# A nanobody against a Caldilineaceae DUF2442 protein, mutation by mutation

The starting design is a nanobody of 118 residues, modelled against a DUF2442 domain-containing protein from Caldilineaceae. Every structure and binding effect described here is computed, not measured.

Target sequence: MDRLLHPSSADIAGGYHTADPLTWPPEFVLAVTAVEHVAAHRLRLTFSDGYAREIDFEPFLTSSVHPQIRQFLDLENFLDFRLEDGDLVWGEYELCFAIADLYTGQL

Starting nanobody: QVQLVESGGGLVRPGGSLRLSCAASGSTDNILSMGWYRQAPGKQRELVARIDDNGITDYADSVKGRFTISRDNAKNAVYLQMNSLKPEDTAVYYCNAVRLASELLLYWGQGTQVTVSS

The predicted pose of the binder on its target:
């Protein structure tokens, strides 16, 4: 018997996949739950499973030729990030990354 | 959909050992990470150990040198060998998996109790 939608102490931050899941176990969309500036263009991200990792964004930023991305080499612009629905975003989404790329560190 | 089933919990005296097992079934392609988290009464869930699909491991400082995580990708299973157990290791231990589909999906097991007591 499936125990769909049974809440447990395992329910944490992150998305809940509810589209008529009576026969399926619960899924949670993984999200970024916290961001801490470490130094320069390095951030420590915490994910909704509790895993945390440090990412250096400078190589990605320096490799771009697009002014809309390169503006974030300026630390004032870079530090003006936000979490929006579990996503790490800058500006009007000029800079954003798939959660999987952040989780694996492969930008 | 992924279902995770834990086993191996129990009652053990300080200094003892236990081996936890967790098997994943269902849509087990592209599981990027499996791991163990624990939650003691009145505390938040914390990472114990995780291992990715390349075999790279992470451990909480409190368990380094005492616990060893391993993964069998062919069986989609993860194991936690817990040695030199202490009363502070008492908790419900949860297996988890992170799977890449159209999104990065997080799955939890139902938990297995580990109690370390004289």
């Amino acid at each position: 018997m499936d125990r769909l939608l049974h809440p447990s102490s395992a329910d944490i931050a992150g998305g809940y996949h509810t589209a008529d899941p009576l026969t399926w176990p619960p899924e949670f969309v993984l999200a970024v739950t916290a961001v801490e500036h470490v130094a320069a263009h390095r951030l420590r991200l915490t994910f909704s499973d509790g895993y945390a990792r440090e990412i250096d964004f400078e190589p990605f930023l320096t490799s771009s030729v697009h002014p809309q991305i390169r503006q974030f080499l300026d630390l004032e612009n870079f530090l003006d990030f936000r979490l929006e629905d579990g996503d790490l975003v800058w500006g009007e989404y000029e800079l954003c990354f798939a959660i999987a790329d952040l989780y694996t560190g492969q930008l | 959909q992924v279902q995770l089933v834990e086993s191996g919990g129990g009652l053990v005296r300080p200094g003892g050992s236990l081996r936890l097992s967790c098997a994943a079934s269902g849509s087990t392609d592209n599981i990027l990470s499996m791991g163990w988290y624990r939650q003691a009464p009145g505390k938040q869930r914390e990472l114990v150990a995780r291992i990715d699909d390349n075999g790279i491991t992470d451990y909480a400082d409190s368990v380094k040198g005492r616990f060893t995580i391993s993964r069998d990708n062919a069986k989609n299973a993860v194991y936690l060998q817990m040695n030199s157990l202490k009363p502070e290791d008492t908790a419900v231990y949860y297996c988890n998996a992170v799977r890449l589909a159209s999104e990065l999906l997080l799955y939890w097991g139902q938990g297995t109790q580990v109690t370390v007591s004289s």

Numbering runs sequentially along each chain, with no antibody scheme. The nanobody lays its CDR3 alongside a target loop, forming main-chain hydrogen bonds from binder Leu104 to target Leu30 and from binder Leu106 to target Phe28. The Leu104 side chain sits between target Leu30 and the helical residues Ile99, Ala100 and Tyr103. Binder Tyr107 hydrogen-bonds to target Glu27, the framework's Tyr37 and Trp108 lie against target Asp49, and Arg50 of CDR2 rests on Tyr51 in a target strand.

All mutations are in the binder, and each variant is compared with the template, the best design up to that point.

## 1. p.Arg50Trp, p.Val98Phe and p.Leu106His

Bearing these substitutions in CDR2 and CDR3, the nanobody is predicted to bind much less strongly. In the template, Arg50 meets target Tyr51, Val98 meets target Leu30 and Tyr103, and Leu106 meets target Asp49. With rings at all three positions, the binder cannot be placed reliably. Crowding is plausible, but no single mutation can be blamed.

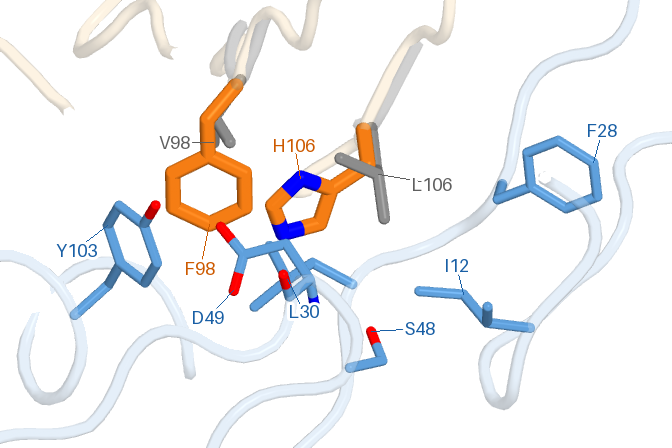
Mutations p.Leu106His and p.Val98Phe, laid onto the template's pose, with old side chains gray, new ones orange, and target residues including Phe28, Leu30, Asp49 and Tyr103 blue. Only one of the repeated predictions is pictured each time, with dashes for its possible hydrogen bonds; some don't hold up in repeat predictions, and the text doesn't count them.

## 2. p.Leu106Phe

Assessed for binding, the p.Leu106Phe variant is computed to fall far below the template. Leu106 pairs with the backbone of target Phe28 and leans on target Asp49, whereas phenylalanine yields no trustworthy complex. Backbone pairing restricts where a side chain can point, so a rigid ring may have nowhere to go.

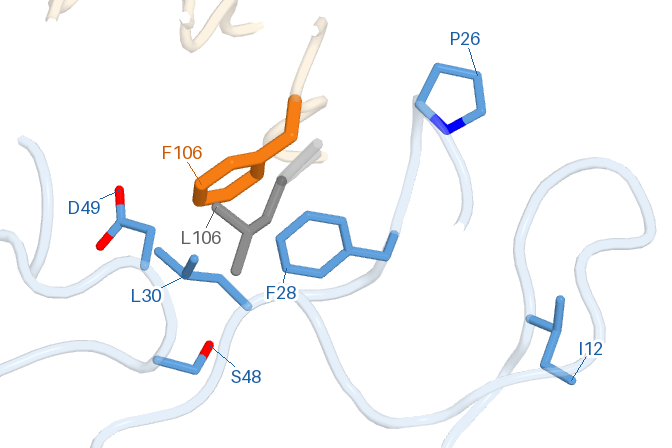
Mutation p.Leu106Phe among target Phe28, Leu30, Ser48 and Asp49.

## 3. p.Leu106Ala and p.Tyr107Lys

This pair appears highly beneficial to predicted binding, and the variant becomes the template. Ala106 keeps the backbone bond to target Phe28 and trades contact with target Asp49 for Phe28 and Leu30, more natural company for a methyl group. Lys107 gives up tyrosine's hydrogen bond to target Glu27, still lies against that residue, and bonds to the backbone of target Thr23 and Pro25, whose carbonyls suit its ammonium group.

The nanobody resettles, bringing its Leu100 onto target Ala100 and its Leu105 onto target Glu27. This variant alone cannot divide the credit between the mutations.

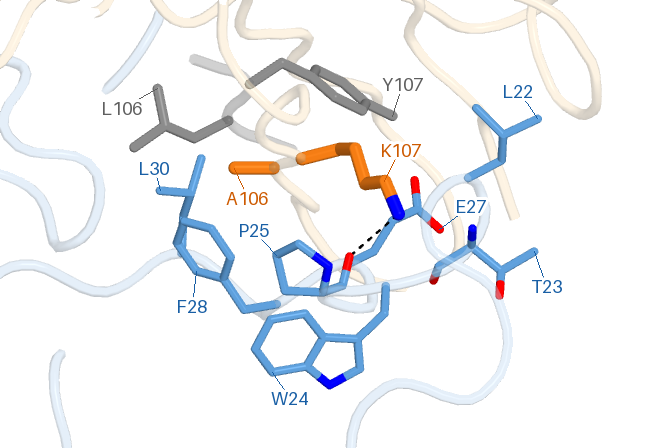
Mutations p.Leu106Ala and p.Tyr107Lys with target Thr23, Pro25, Glu27, Phe28 and Leu30.

## 4. p.Ala106Arg

Carrying p.Ala106Arg, the binder is expected to bind far less strongly. Alanine's fit against target Phe28 and Leu30 gives way to a complex too uncertain to interpret. Target Asp49 might look like a partner for arginine, but the site probably lacks room for so long a side chain.

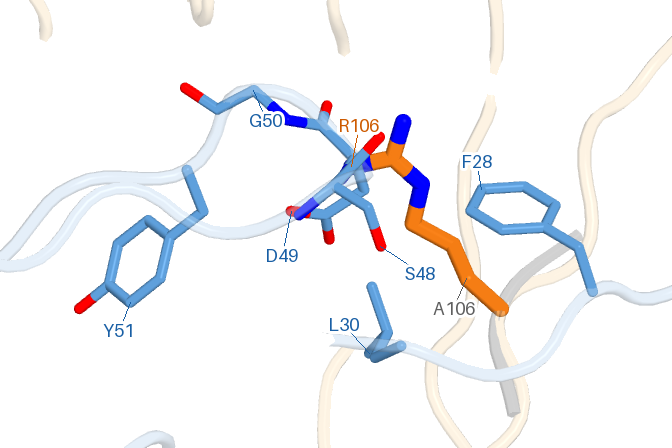
Mutation p.Ala106Arg, overlaid on the template's pose, near target Phe28, Leu30 and Asp49.

## 5. p.Asp58Tyr and p.Ala106Arg

When its binding is modelled, this double variant is much weaker than the template. Asp58 in CDR2 only grazes target Tyr51, and what tyrosine does there is unknown because no dependable arrangement emerges. Arginine at binder position 106 is already enough to cause that, so we learn little about position 58.

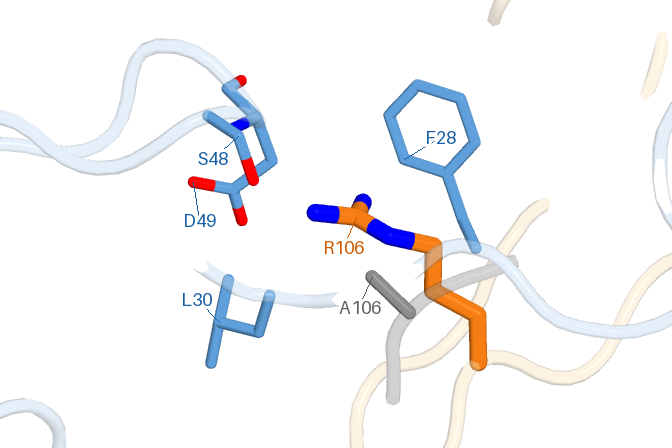
Mutation p.Ala106Arg beside target Phe28, Leu30, Ser48 and Asp49.

## 6. p.Ala106Leu

The reversion p.Ala106Leu appears severely detrimental to predicted binding. Leucine preserves the backbone bond to target Phe28, but its packing moves from target Phe28 and Leu30 to Leu30 and Asp49, and binder Leu100 leaves target Ala100. Since Lys107 stays, this isolates the value of alanine. The likely explanation is that a small side chain lets CDR3 seat more snugly against the loop.

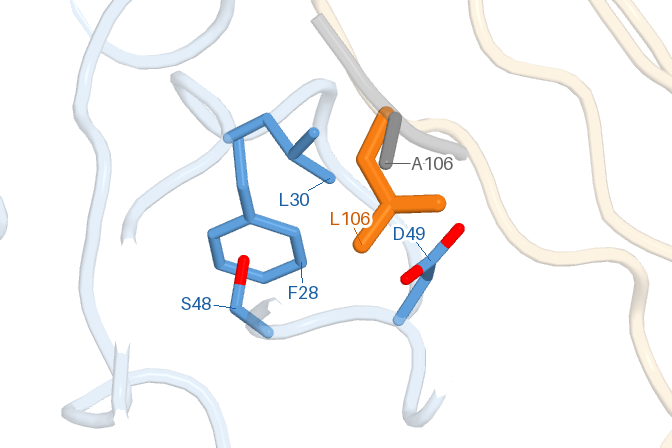
Mutation p.Ala106Leu with target Phe28, Leu30 and Asp49, the old binder laid onto the new pose.

## 7. p.Leu105Asn and p.Ala106Leu

With both substitutions, the nanobody is predicted to bind much more weakly. The template's Leu105 covers target Glu27 and Val29, next to Ala106 on target Phe28 and Leu30; the variant has no reliable placement. Leu106 alone still allows a defined complex, so putting a polar amide beside target Val29 may do further harm.

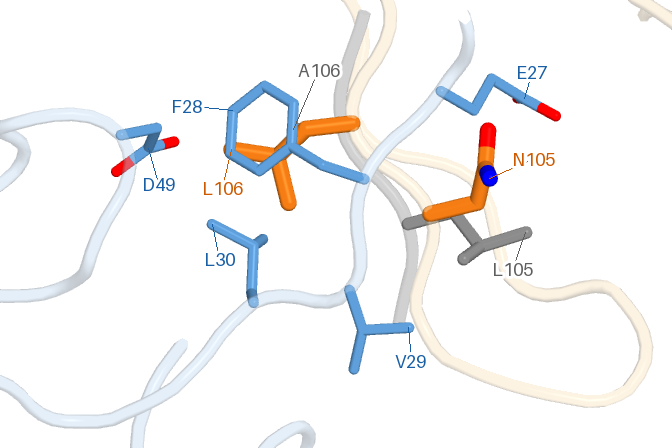
Mutations p.Ala106Leu and p.Leu105Asn, superposed on the template's pose, along target Glu27 to Leu30.

## 8. p.Arg50Lys, p.Glu103Trp and p.Leu104Phe

In computed binding, this variant comes out far behind the template. The original Arg50 contacts target Tyr51, Glu103 contacts target Val29, and Leu104 fills the space between the target's loop and helix. The new contacts cannot be read with confidence. Adjacent aromatics may overfill the CDR3 site, though the lysine could also contribute.

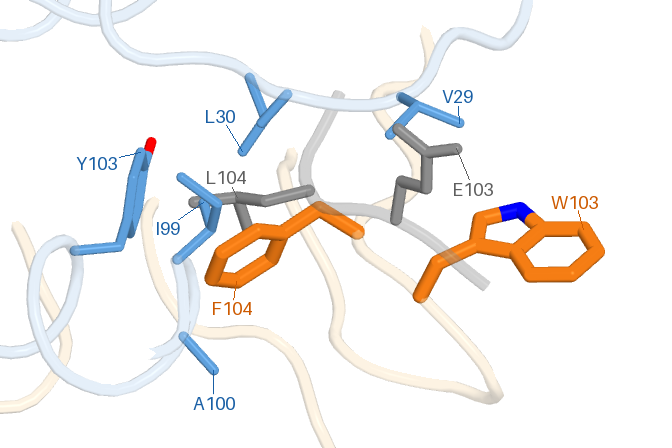
Mutations p.Leu104Phe and p.Glu103Trp facing target Val29, Leu30, Ile99, Ala100 and Tyr103.

## 9. p.Glu103Phe, p.Leu104Trp and p.Lys107Trp

These mutations appear strongly detrimental to modelled binding, and leave no credible complex. Tryptophan is much larger than the Leu104 that fits between target Leu30 and the helix, and at position 107 it removes the amine that reaches target Thr23 and Pro25. Either could matter, as could the phenylalanine replacing glutamate beside target Val29.

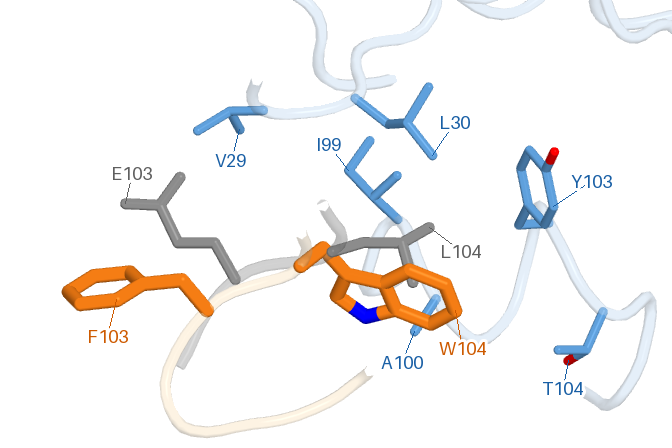
Mutations p.Leu104Trp and p.Glu103Phe, placed on the template's pose, with target Val29, Leu30, Ile99 and Tyr103.

## 10. p.Leu32Tyr, p.Glu103Gly and p.Leu105Val

Bearing these substitutions, the binder has about the same predicted strength, and the template stays. In CDR1, Leu32 only brushes target Thr104, while Tyr32 lies against target Tyr103 and Thr104. Binder Tyr37 also gains target Trp24, and Lys107 forms a salt bridge with target Glu27.

On the other side, Gly103 and Val105 both let go of target Val29, and binder Leu100 loses target Ala100. The gains and losses may simply cancel.

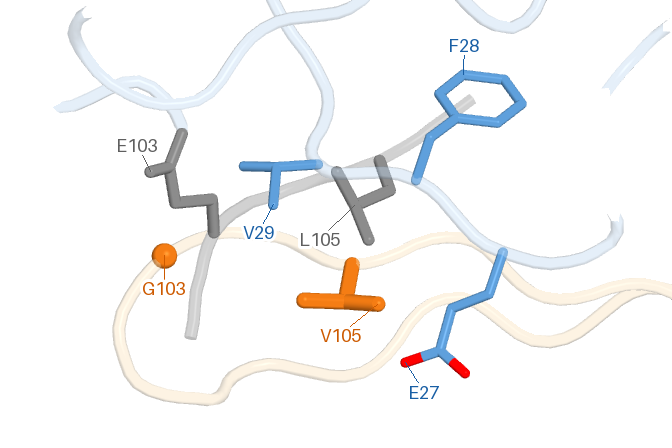
Mutations p.Leu105Val and p.Glu103Gly next to target Glu27, Phe28 and Val29.

## 11. p.Glu103Arg, p.Ala106Leu and p.Lys107Tyr

Judged on predicted binding, this variant is far weaker than the template. Arg103 meets target Val29 as glutamate does. The other mutations restore the starting residues and their contacts: Leu106 returns to target Asp49, and Tyr107 bonds to target Glu27 instead of the backbone of Thr23 and Pro25. The binder moves, parting its Val98 from target Leu30 and its Leu100 from target Ala100. Leu106 alone could explain a large loss.

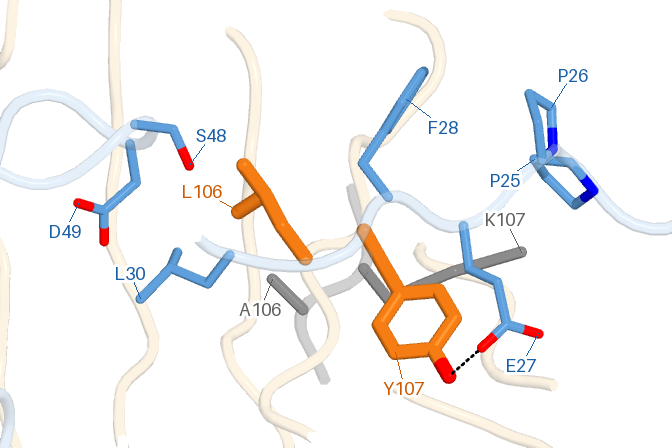
Mutations p.Ala106Leu and p.Lys107Tyr with target Pro25, Glu27, Phe28, Leu30 and Asp49.

## 12. p.Leu104Tyr

On its own, p.Leu104Tyr appears very damaging to computed binding. Leucine nestles among target Leu30, Ile99, Ala100 and Tyr103, but with tyrosine the model finds no convincing position for the nanobody. This hydrophobic recess is probably too tight for an aromatic ring, which would also fit the phenylalanine and tryptophan variants.

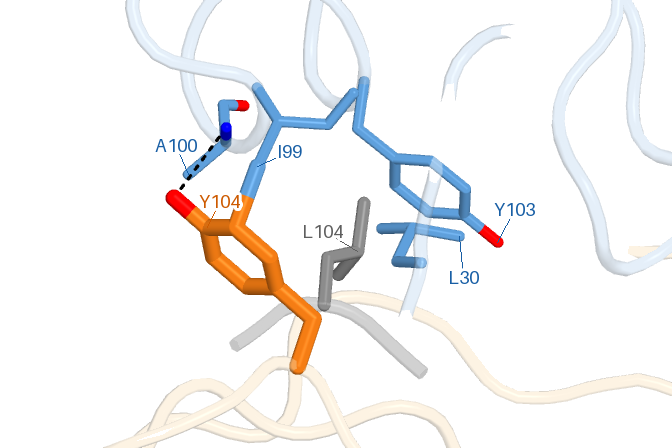
Mutation p.Leu104Tyr amid target Leu30, Ile99, Ala100 and Tyr103.

## 13. p.Val98Ile

With p.Val98Ile in CDR3, the nanobody is expected to bind less strongly. Isoleucine touches target Leu30 and Tyr103 just as valine does. Elsewhere, binder Tyr37 gains target Trp24 and binder Leu105 loses target Glu27. These small changes do not clearly explain the decline.

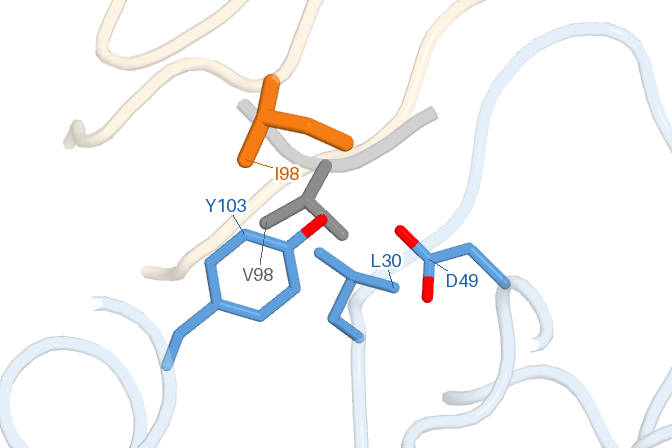
Mutation p.Val98Ile near target Leu30, Asp49 and Tyr103.

## 14. p.Glu103Val, p.Leu104Phe and p.Lys107Leu

Modelled against the target, this variant binds much less strongly than the template, and its placement is unresolved. It again puts a ring where Leu104 fits against the target helix, and a leucine side chain cannot reproduce the bonds from Lys107 to target Thr23 and Pro25. Both are plausible causes, and the effect of valine beside target Val29 cannot be separated from them.

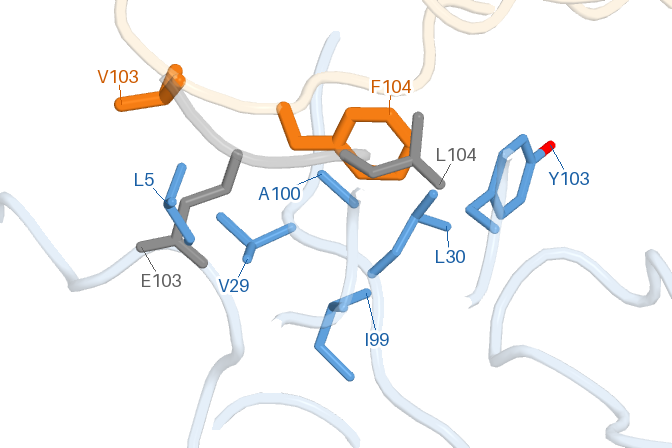
Mutations p.Leu104Phe and p.Glu103Val with target Val29, Leu30, Ile99, Ala100 and Tyr103.

## 15. p.Ser33Val

The CDR1 mutation p.Ser33Val appears beneficial to predicted binding and is carried into the template. Serine and valine both make only glancing contact with target Tyr103, and binder Leu100 actually loses target Ala100, so the contacts do not account for the gain. Valine may steady the local backbone or offer a less polar surface near the target's ring.

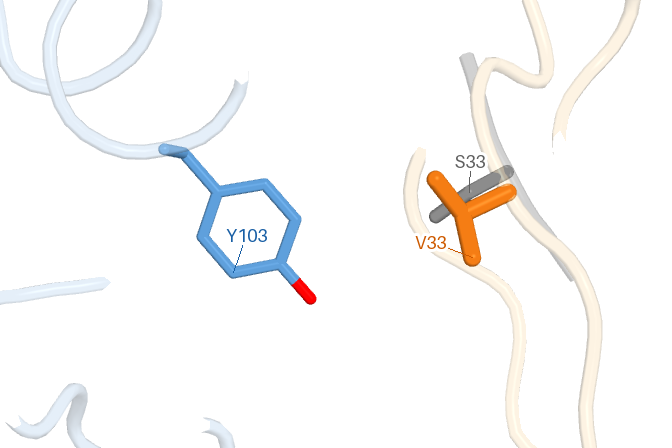
Mutation p.Ser33Val beside target Tyr103.

## 16. p.Ile56Glu and p.Lys107Tyr

Carrying this pair, the binder is computed to bind less strongly. Position 56 in CDR2 has no consistent target contact with either residue. Tyr107 exchanges lysine's bonds to target Thr23 and Pro25 for a hydrogen bond to target Glu27. As the nanobody repositions, its Val2 and Leu105 leave that glutamate and its Arg99 loses a salt bridge to it. This points to position 107, although an effect of Glu56 is not excluded.

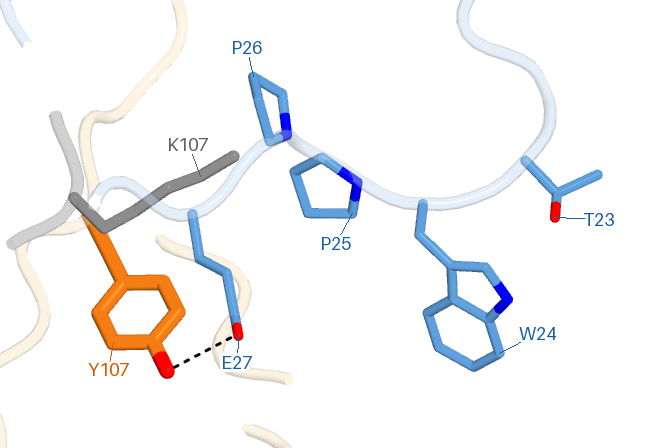
Mutation p.Lys107Tyr along target Thr23 to Glu27.

## 17. p.Asn96Tyr and p.Leu105Val

Assessed for binding, this CDR3 variant is predicted to be weaker than the template. Asn96 scarcely reaches target Asp49, whereas Tyr96 lies against it and hydrogen-bonds to it. In the adjusted pose, binder Tyr37 bonds to the backbone of that aspartate, and binder Val33 and Leu100 meet target Tyr103 and Ala100, respectively.

However, Val105 loses target Val29, binder Val2 and Arg99 lose target Glu27, and Lys107 loses its bond to target Pro25. The hold on this loop seems to be worth more than the new contacts.

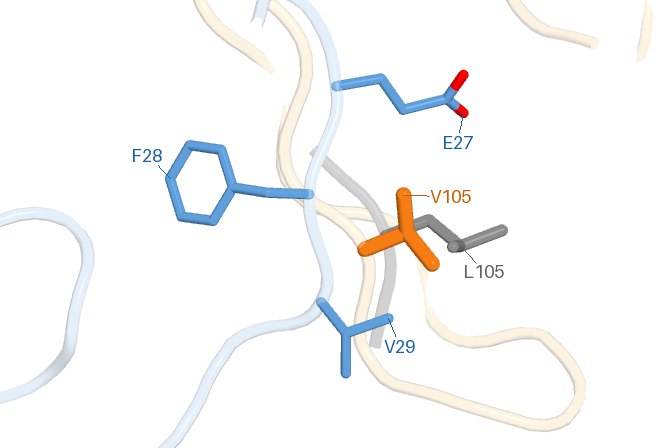
Mutation p.Leu105Val with target Glu27, Phe28 and Val29, the old binder superposed on the new pose.

## 18. p.Leu32Ile, p.Leu104Pro and p.Leu105Thr

This combination appears highly detrimental to modelled binding. Ile32, like leucine, only skims target Thr104. Pro104 loses target Tyr103 but keeps a backbone bond to target Leu30, presumably through its carbonyl, since proline has no amide hydrogen. Thr105 hydrogen-bonds to target Glu27 and touches Phe28 and Val29, while binder Val2 and Arg99 come away from that glutamate. Proline may strain the paired backbone, but its share is not isolated.

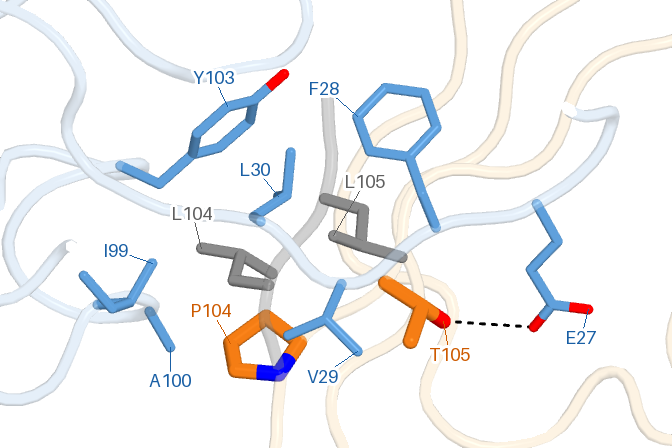
Mutations p.Leu104Pro and p.Leu105Thr with target Glu27 to Leu30, Ile99, Ala100 and Tyr103.

## 19. p.Asp58Glu, p.Glu103Gln and p.Leu104Val

Bearing these substitutions, the nanobody is predicted to bind more strongly, and all three are kept. Glu58, a methylene longer than aspartate, turns a marginal contact with target Tyr51 into packing and a hydrogen bond. Gln103 stays on target Val29. Val104 gives up target Tyr103 but retains the backbone bond and its place among target Leu30, Ile99 and Ala100.

Binder Val33 now rests on target Tyr103, and binder Arg50 bonds to that residue's backbone. These gains evidently outweigh the approach of Arg50 to the like-charged target Arg53 and the withdrawal of binder Val98 and Ala106 from target Leu30. No one mutation can be credited.

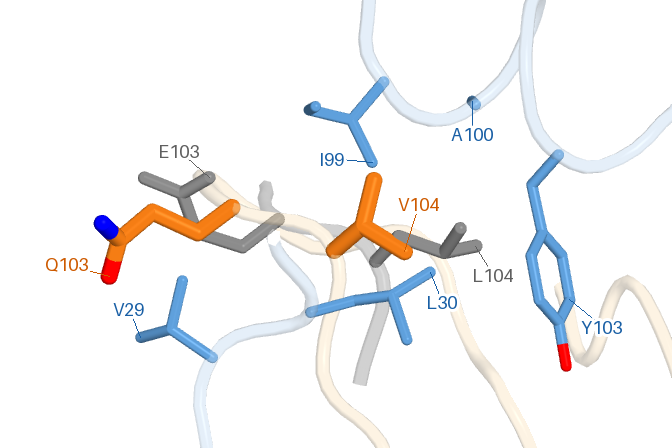
Mutations p.Leu104Val and p.Glu103Gln with target Val29, Leu30, Ile99, Ala100 and Tyr103.

## The resulting design

Variant 19 is the best of the run, with a confidently modelled interface and far better predicted binding than the start. It carries p.Ser33Val, p.Asp58Glu, p.Glu103Gln, p.Leu104Val, p.Leu106Ala and p.Tyr107Lys.

Final nanobody: QVQLVESGGGLVRPGGSLRLSCAASGSTDNILVMGWYRQAPGKQRELVARIDDNGITEYADSVKGRFTISRDNAKNAVYLQMNSLKPEDTAVYYCNAVRLASQVLAKWGQGTQVTVSS

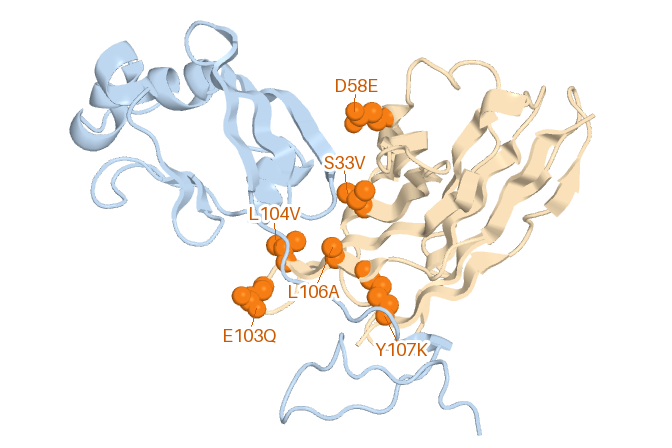
The whole final complex, with the target pale blue, the binder pale orange, and side chains that differ from the start as orange spheres.

## What this target wants

The predictions favor a CDR3 whose positions 104 and 106 pair with the backbone of target Leu30 and Phe28 and carry compact, nonpolar side chains: alanine at 106, and valine or leucine at 104. Between them, Leu105 covers target Glu27 and Val29. Lysine is preferred at 107, where it reaches the backbone of target Thr23 and Pro25, while binder Arg99 pairs with target Glu27 and binder Trp108 lies on target Phe28 and Asp49.

Around this core, the models favor valines at binder positions 33 and 98, against target Tyr103. Binder Glu58 on target Tyr51 is promising, though seen only in combination.

The predictions argue against bulky residues at binder position 106, aromatics at 104, and isoleucine at 98. Less certainly, they disfavor proline at 104, polar residues at 105, and any extra contact gained by loosening the hold on the target loop from Pro25 to Leu30.